# Substitutions in a minibinder against a halobacterial DUF7344 protein

The target was a DUF7344 domain-containing protein from Halobacteria. Its site was a largely helical surface with hydrophobic side chains set among polar and charged ones.

Target sequence: MEARTKSEMNEIFTLLRHPYRRYVLYHLIRESETVDFDTLTASLANWDADQPEESQTINSTTIEVQLRHMHLPKLADAGLITFAQDGQSIQLDGINGLSQFIDQAARIDGHAPPAAGD

Starting minibinder, 84 residues: PPTRRERARDRALVRIGLREIAAAGTPEERERARRRAEALAERMASPVVRYAFLSMADILLAKLDKGRTFTLEQADEITEGFVP

Structure prediction before any mutation:
Amino acid sequence: MEARTKSEMNEIFTLLRHPYRRYVLYHLIRESETVDFDTLTASLANWDADQPEESQTINSTTIEVQLRHMHLPKLADAGLITFAQDGQSIQLDGINGLSQFIDQAARIDGHAPPAAGD
Amino acid sequence: PPTRRERARDRALVRIGLREIAAAGTPEERERARRRAEALAERMASPVVRYAFLSMADILLAKLDKGRTFTLEQADEITEGFVP
Repeated sequence: MEARTKSEMNEIFTLLRHPYRRYVLYHLIRESETVDFDTLTASLANWDADQPEESQTINSTTIEVQLRHMHLPKLADAGLITFAQDGQSIQLDGINGLSQFIDQAARIDGHAPPAAGD
Repeated sequence: PPTRRERARDRALVRIGLREIAAAGTPEERERARRRAEALAERMASPVVRYAFLSMADILLAKLDKGRTFTLEQADEITEGFVP
């Protein structure tokens, strides 16, 4: 298993300054390691609208464009996700050593953990 | 690679920084907490811990600026996660 360098870790944390890129990892780590684009887009839109500090409504089409053309390519380039062969979904990849940080950030960012029969 | 002693010191620095952020109730106090977090990060032995701590500090301070709350207990819980 290959360890990441200091430079690579710095790049990853720089990417995680954007909340949408953080949400993608929250979903993949805490809900499902594979997700289709439409489900991810809808889930992110709901999470984004539920943030109390967000005062504006963002439609899912705008989020889909950002995810497809900016955020997901950047996460893939950093080795954190891969695009599935079906062309409709993404998969978690290369997260070794980061999952505890992402889980803790998710708690602060208001990401609800998967239902456990509450 | 950081020693066991260096990891313990880094964790103590993280705890101080996150607790100061949690206690920052005004914009001025949050700016001071940000500067303190940067100073604490410079003293950390592990670059990975430094980057993770600064990223966490940015997230927390942004949430506090927007009116969210963050407790000392949450700060301590997050700090324990920096010790994998």

Binder helix 3 made most of the initial contacts, including those to target Met9, Phe13, Phe101 and Ile108. All structures and outcomes here were computed, and none rests on a binding measurement. Each variant was made from, and compared with, the best design so far, called the baseline.

## S55R

Binder Ser55, in helix 3, lay against target Phe13 and Phe101. With arginine, the modelled interaction became far weaker. No reliable pose emerged, possibly because a long, charged side chain was hard to accommodate beside these aromatic rings.

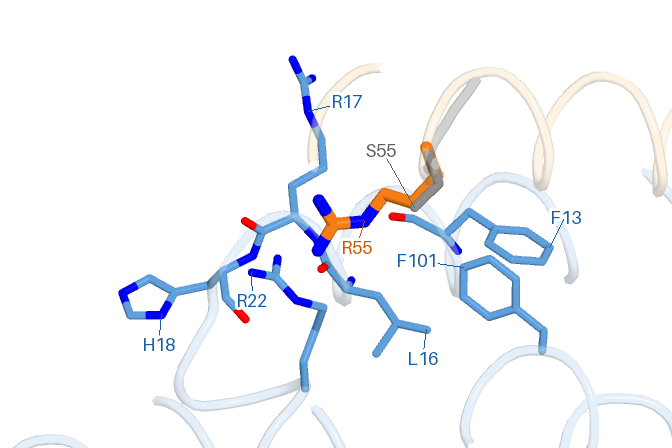
S55R overlaid on the baseline pose (old side chain gray, new orange), with target Phe13, Leu16, Arg17 and Phe101 in blue. The close-ups each come from a single predicted structure, whose polar contacts are dashed; the description keeps to bonds found in a majority of the models.

## A52E/L60Y/K63R

Along binder helix 3, Ala52 touched target Phe13 and Phe101, Leu60 touched target Ile108, and Lys63 formed salt bridges with target Glu53 and Asp109. The variant underperformed in silico and could not be placed with confidence. Burying glutamate against aromatic rings may have been costly, but the three effects were not separated.

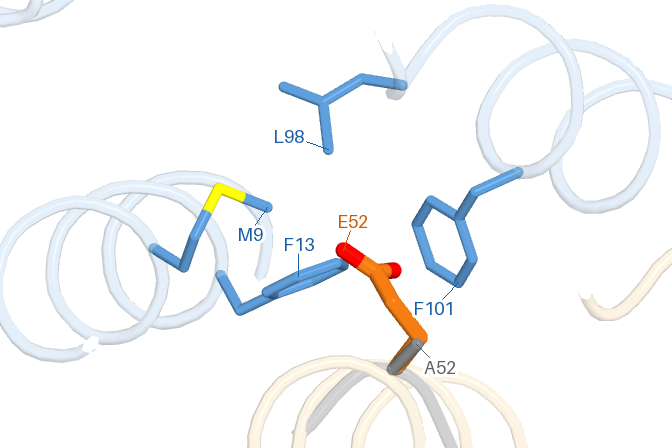
A52E overlaid on the baseline pose, with target Met9, Phe13, Leu98 and Phe101.

## G81D

Binder Gly81, in helix 4, only grazed target Gln100 and Gln104. Aspartate was expected to reduce affinity. The binding geometry was uncertain, leaving no contacts to explain the loss.

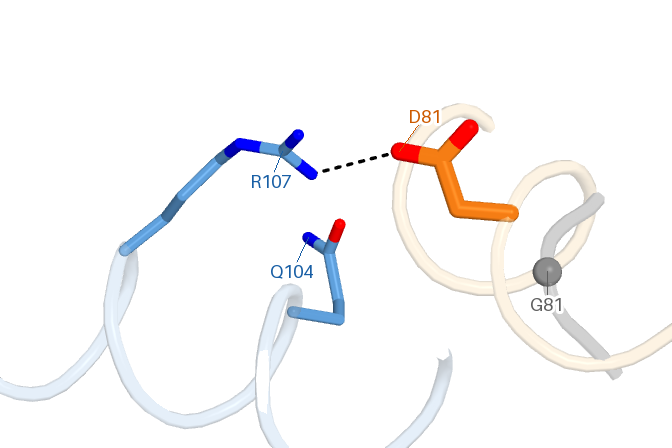
G81D with target Gln104 and Arg107.

## A52I

The methyl group of binder Ala52 rested against target Phe13 and Phe101. Isoleucine weakened the modelled interaction and gave no dependable pose. Although hydrophobic, its branched side chain probably needed more room than the rings allowed.

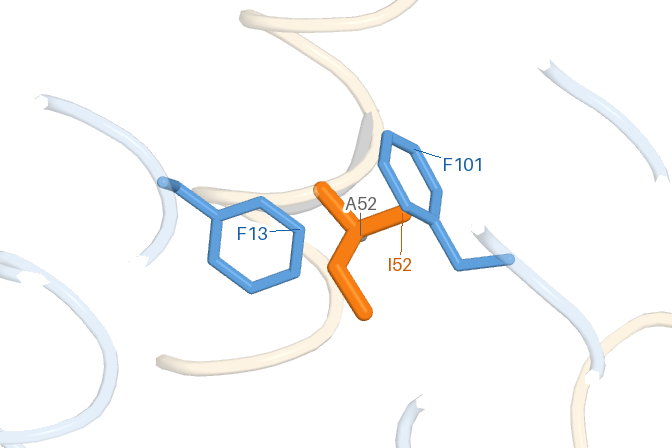
A52I overlaid on the baseline pose, with target Phe13 and Phe101.

## I59Y

Binder Ile59, in helix 3, leaned on target Arg22. The tyrosine variant underperformed in silico. Its placement was unresolved, so a poor fit of the larger, rigid ring was only a conjecture.

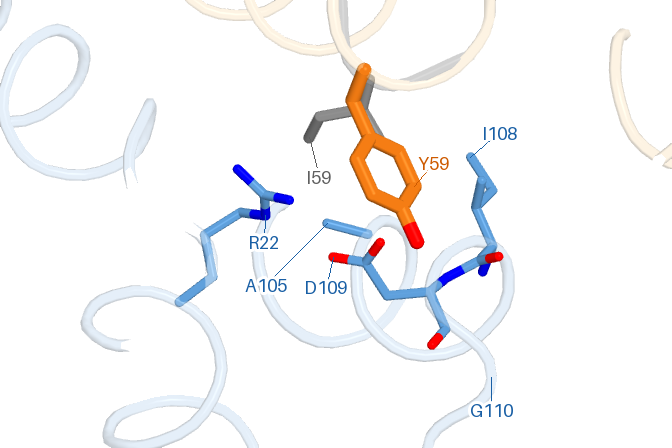
I59Y overlaid on the baseline pose, with target Arg22, Ala105, Ile108 and Asp109.

## S55T

This substitution added a methyl group to binder Ser55, which contacted target Phe13 and Phe101. The modelled interaction grew stronger, and the variant became the baseline. Thr55 met target Leu16 and Phe101, while the backbone of binder Ile78 gained a hydrogen bond to target Gln104. The methyl plausibly filled hydrophobic space without introducing a charge.

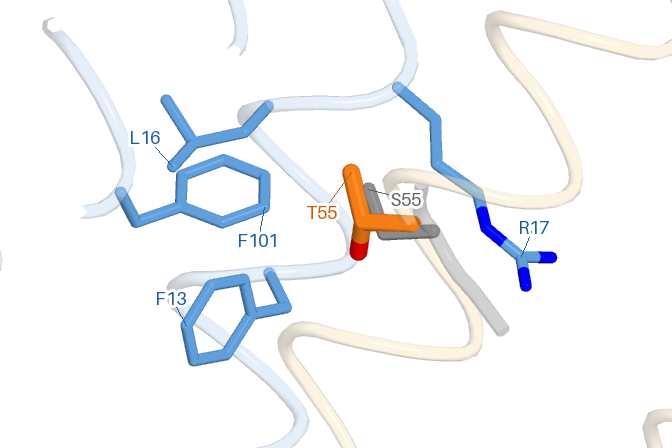
S55T with target Phe13, Leu16, Arg17 and Phe101.

## R68Y

Arg68, in a binder loop, hydrogen-bonded to the backbone of target Ile108. Tyrosine was expected to reduce affinity. It made no persistent target contact, suggesting that the lost bond mattered. Binder Thr55 gained a hydrogen bond to the target Phe13 backbone, but binder Arg34 approached target Arg17, a potentially repulsive pairing.

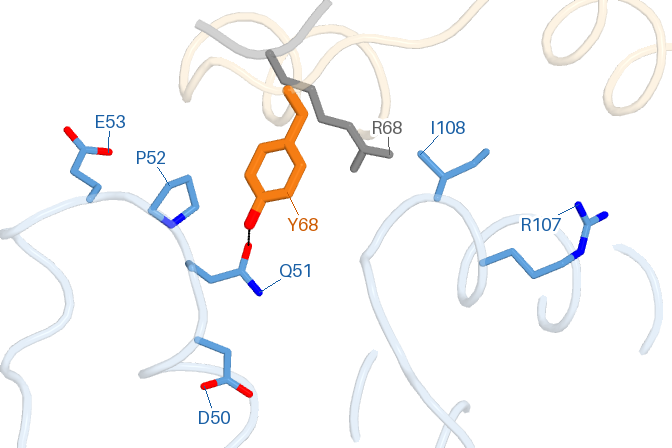
R68Y with target Gln51, Pro52, Glu53, Arg107 and Ile108.

## L60F

Binder Leu60, in helix 3, sat against target Ile108. Phenylalanine left predicted affinity essentially unchanged and was not kept. The ring preserved that contact while binder Met56 lost its own with the same residue, so one hydrophobic contact may have grown at another's expense.

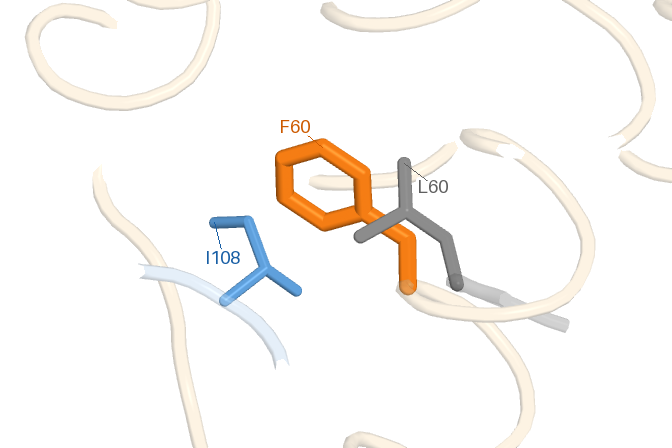
L60F with target Ile108.

## Y51R/A52Q/T55Q

In binder helix 3, Tyr51 contacted target Asn10 and Phe13, Ala52 target Phe13 and Phe101, and Thr55 target Leu16 and Phe101. Together, the substitutions weakened the modelled interaction.

All three positions kept their partners, and hydrogen bonds formed from Arg51 to target Asn10 and from Gln55 to the target Leu16 backbone. However, Arg51 lay near the likewise positive target Arg17, binder Ile78 lost its backbone bond to target Gln104, and binder Phe82 left target Phe101. Repulsion and lost packing may have outweighed the new bonds, though this variant alone could not assign the cause.

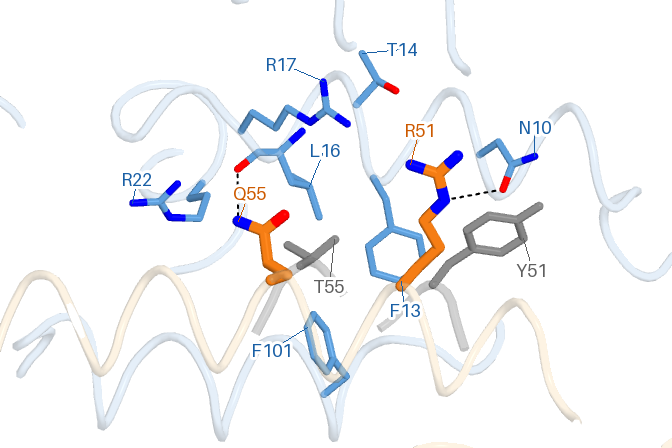
T55Q and Y51R with target Asn10, Phe13, Leu16, Arg17 and Phe101.

## A52I on the Thr55 baseline

Binder Ala52 still faced target Phe13 and Phe101, now with threonine one helical turn away. Here isoleucine underperformed in silico by a wide margin. Again no trustworthy pose was found, consistent with little room for a branched side chain.

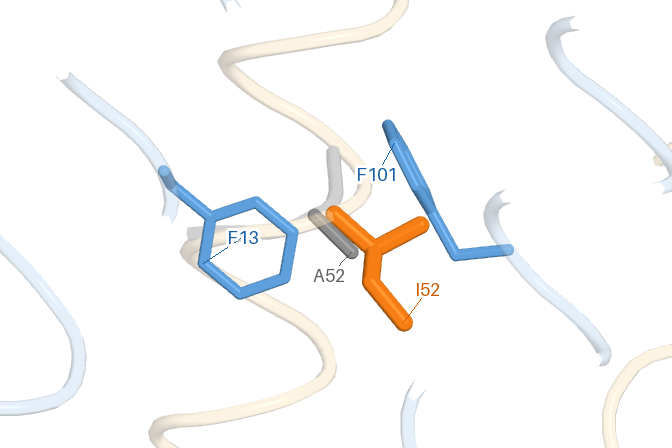
A52I overlaid on the baseline pose, beside target Phe13 and Phe101.

## R68F

Phenylalanine replaced binder Arg68, the loop residue bonded to the target Ile108 backbone. The modelled interaction got weaker. Like tyrosine, the ring found no stable partner. Binder Thr55 gained a hydrogen bond to the target Phe13 backbone and binder Lys63 reached target Ile108, but these apparently did not compensate for arginine's bond.

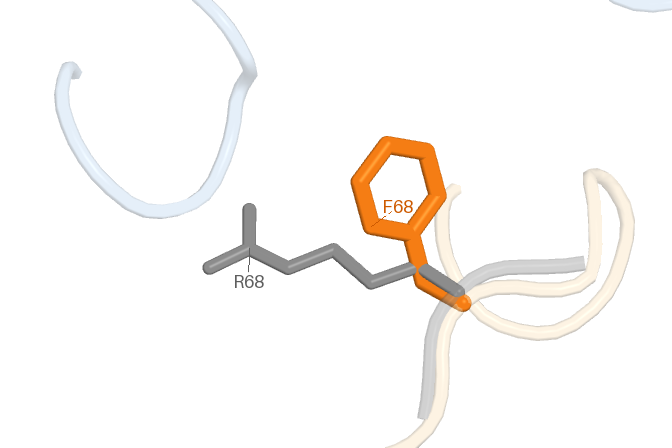
R68F with the baseline binder overlaid on the new pose and no target residue near enough to draw.

## G81S

In this baseline, the backbone of binder Gly81 hydrogen-bonded to target Gln100. Serine performed about equally in silico and was not adopted. It touched target Gln104, and binder Thr55 bonded to the target Phe13 backbone, while binder Ile78 lost its bond to target Gln104. Gains and losses may have cancelled.

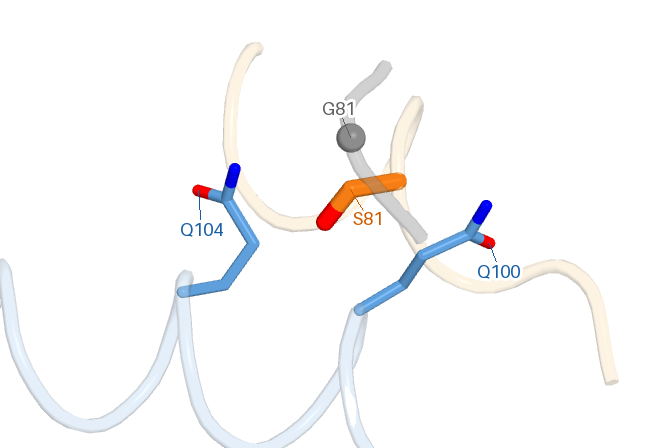
G81S with target Gln100 and Gln104.

## K66E

Binder Lys66, late in helix 3, brushed target Glu53. Reversing its charge made little difference to predicted affinity, and lysine stayed. Glu66 rested on target Pro52, and binder Lys63 gained contact with target Ile108. Charge at position 66 therefore seemed to matter little.

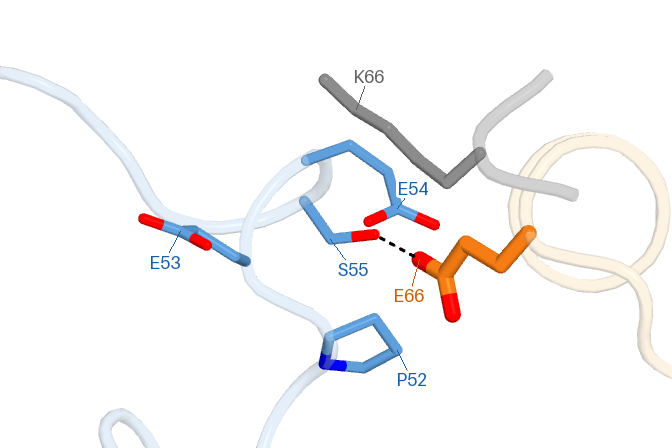
K66E with target Pro52, Glu53, Glu54 and Ser55.

## T55Q

Binder Thr55 lay against target Leu16 and Phe101. Glutamine alone outperformed it in silico and was carried forward. Gln55 contacted target Phe13 and Phe101, and binder Lys63 reached target Ile108, although binder Ile78 lost its bond to target Gln104. A longer but neutral side chain may have fitted the rings better. The result also implicated Y51R, A52Q or both in the earlier triple variant's decline.

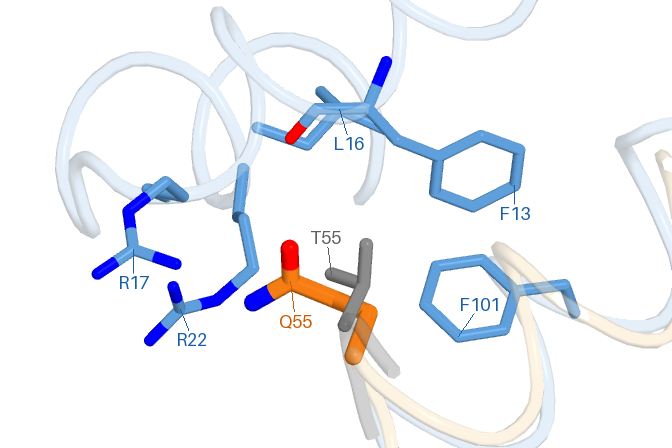
T55Q with target Phe13, Leu16, Arg17, Arg22 and Phe101.

## F82L

Binder Phe82, in helix 4, contacted target Gln100, Phe101 and Gln104. Leucine was expected to enhance affinity and joined the baseline. It retained target Phe101 and Gln104, while binder Pro84 reached target Gln100 and binder Gln55 touched target Arg17. The smaller hydrophobic group perhaps let neighboring parts of the binder settle closer.

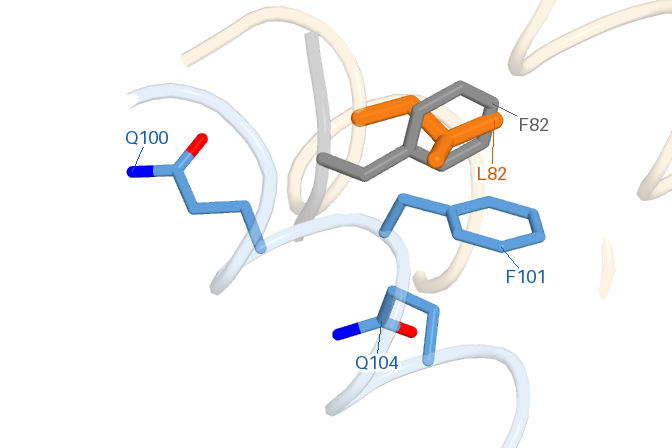
F82L with target Gln100, Phe101 and Gln104.

## K66Q/F70Y/I78A

Binder Lys66 now touched target Glu53 and formed a salt bridge with target Glu54. Binder Phe70, in a loop, and Ile78, in helix 4, both contacted target Ile108. The modelled interaction strengthened, and all three substitutions were kept.

Gln66 shifted to target Pro52, and Ala78 only skimmed target Gln104 and Ile108. Tyr70 stayed against target Ile108 and added a hydrogen bond to its backbone, a plausible but unisolated contribution. Binder Gln55 gained contact with target Leu16, whereas binder Lys63 and Leu82 lost target Ile108 and Gln104, respectively.

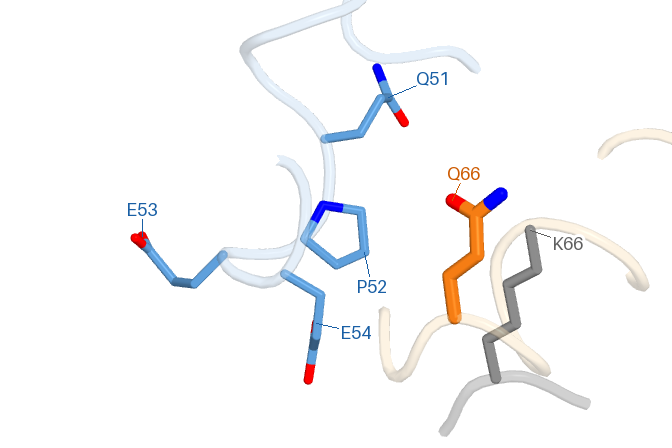
K66Q with target Gln51, Pro52, Glu53 and Glu54.

## Y51F

Binder Tyr51 spanned target Lys6, Met9, Asn10 and Phe13. Removing its hydroxyl left the modelled interaction much the same, and tyrosine remained. Phe51 kept all those partners except target Lys6, suggesting that the ring did most of the work.

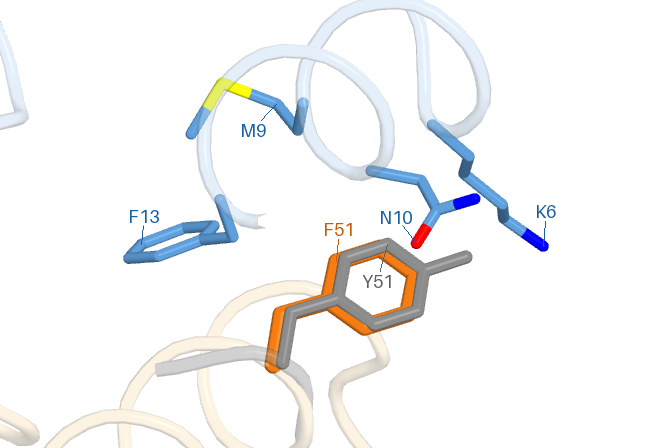
Y51F with target Lys6, Met9, Asn10 and Phe13.

## A78I

Binder Ala78 had only marginal contact with target Gln104 and Ile108. Restoring isoleucine was expected to reduce affinity greatly. Ile78 met target Ile108, but binder Tyr70 lost its hydrogen bond there, binder Gln55 lost its packing with target Leu16, and binder Arg50 neared the like-charged target Lys6. In this background, the added bulk probably displaced more useful contacts.

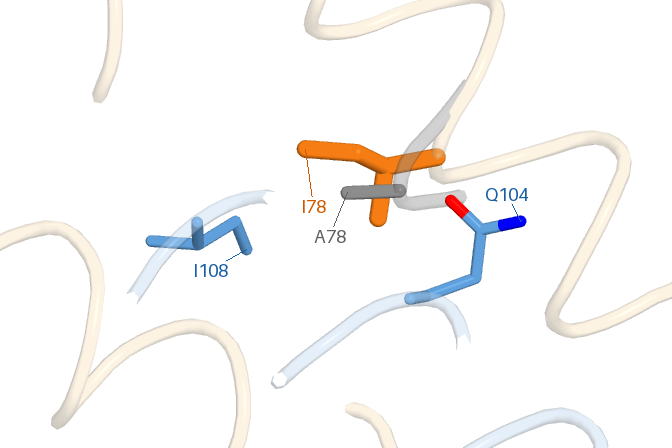
A78I with target Gln104 and Ile108.

## Y51F/Q55T/Q66K

Binder Tyr51 covered target Lys6, Met9, Asn10 and Phe13, and binder Gln66 touched target Pro52. Binder Gln55 lay among target Phe13, Leu16 and Phe101, hydrogen-bonding to the leucine's backbone. The variant severely underperformed in silico.

Phe51 kept only target Met9 and Phe13, Thr55 lost both interactions with target Leu16, and Lys66 returned to target Glu53. Given the earlier single substitutions, Q55T was a likely contributor, though its share was not isolated.

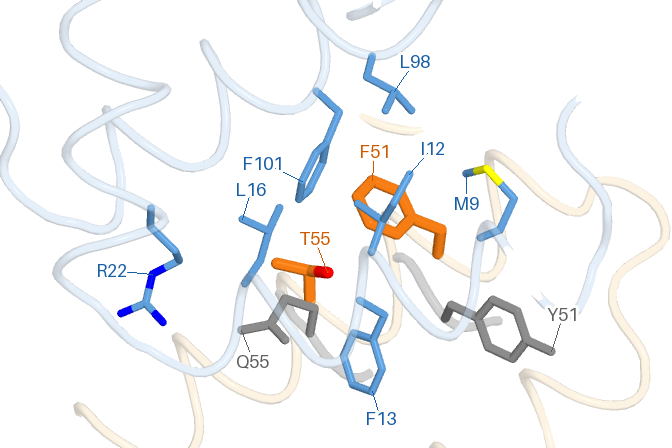
Y51F and Q55T with target Met9, Phe13, Leu16 and Phe101.

## S55Q/K66Q/F70Y/I78A/F82L: the resulting design

The best design carried these five substitutions and far outperformed the starting minibinder in silico, with a confidently predicted interface.

Final sequence: PPTRRERARDRALVRIGLREIAAAGTPEERERARRRAEALAERMASPVVRYAFLQMADILLAKLDQGRTYTLEQADEATEGLVP

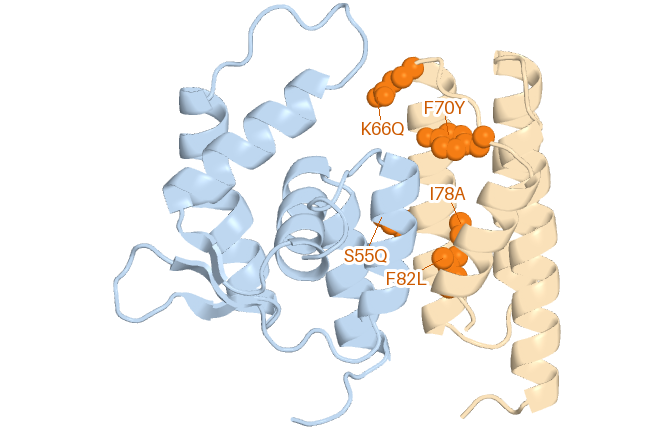
The whole final complex, with the target pale blue, the binder pale orange and side chains differing from the start as orange spheres.

The predictions favored a mostly hydrophobic face on binder helix 3. Against target Met9, Phe13 and Phe101, this meant Val48, an aromatic ring at 51, a small alanine at 52 and a neutral glutamine at 55 able to reach the target Leu16 backbone. Binder Met56, Ile59 and Leu60 covered target Ile108, and binder Lys63 paired with target Asp109, although positions 48, 56 and 63 were never varied alone.

Beyond that helix, the predictions favored leucine at binder position 82, and alanine at 78 alongside a Tyr70 hydrogen bond to the target Ile108 backbone. Position 66 tolerated either charge. Binder choices to avoid, by the same predictions, were isoleucine at 52, arginine at 55, tyrosine at 59, aromatic replacements for Arg68, aspartate at 81, and isoleucine at 78 once Tyr70 was present.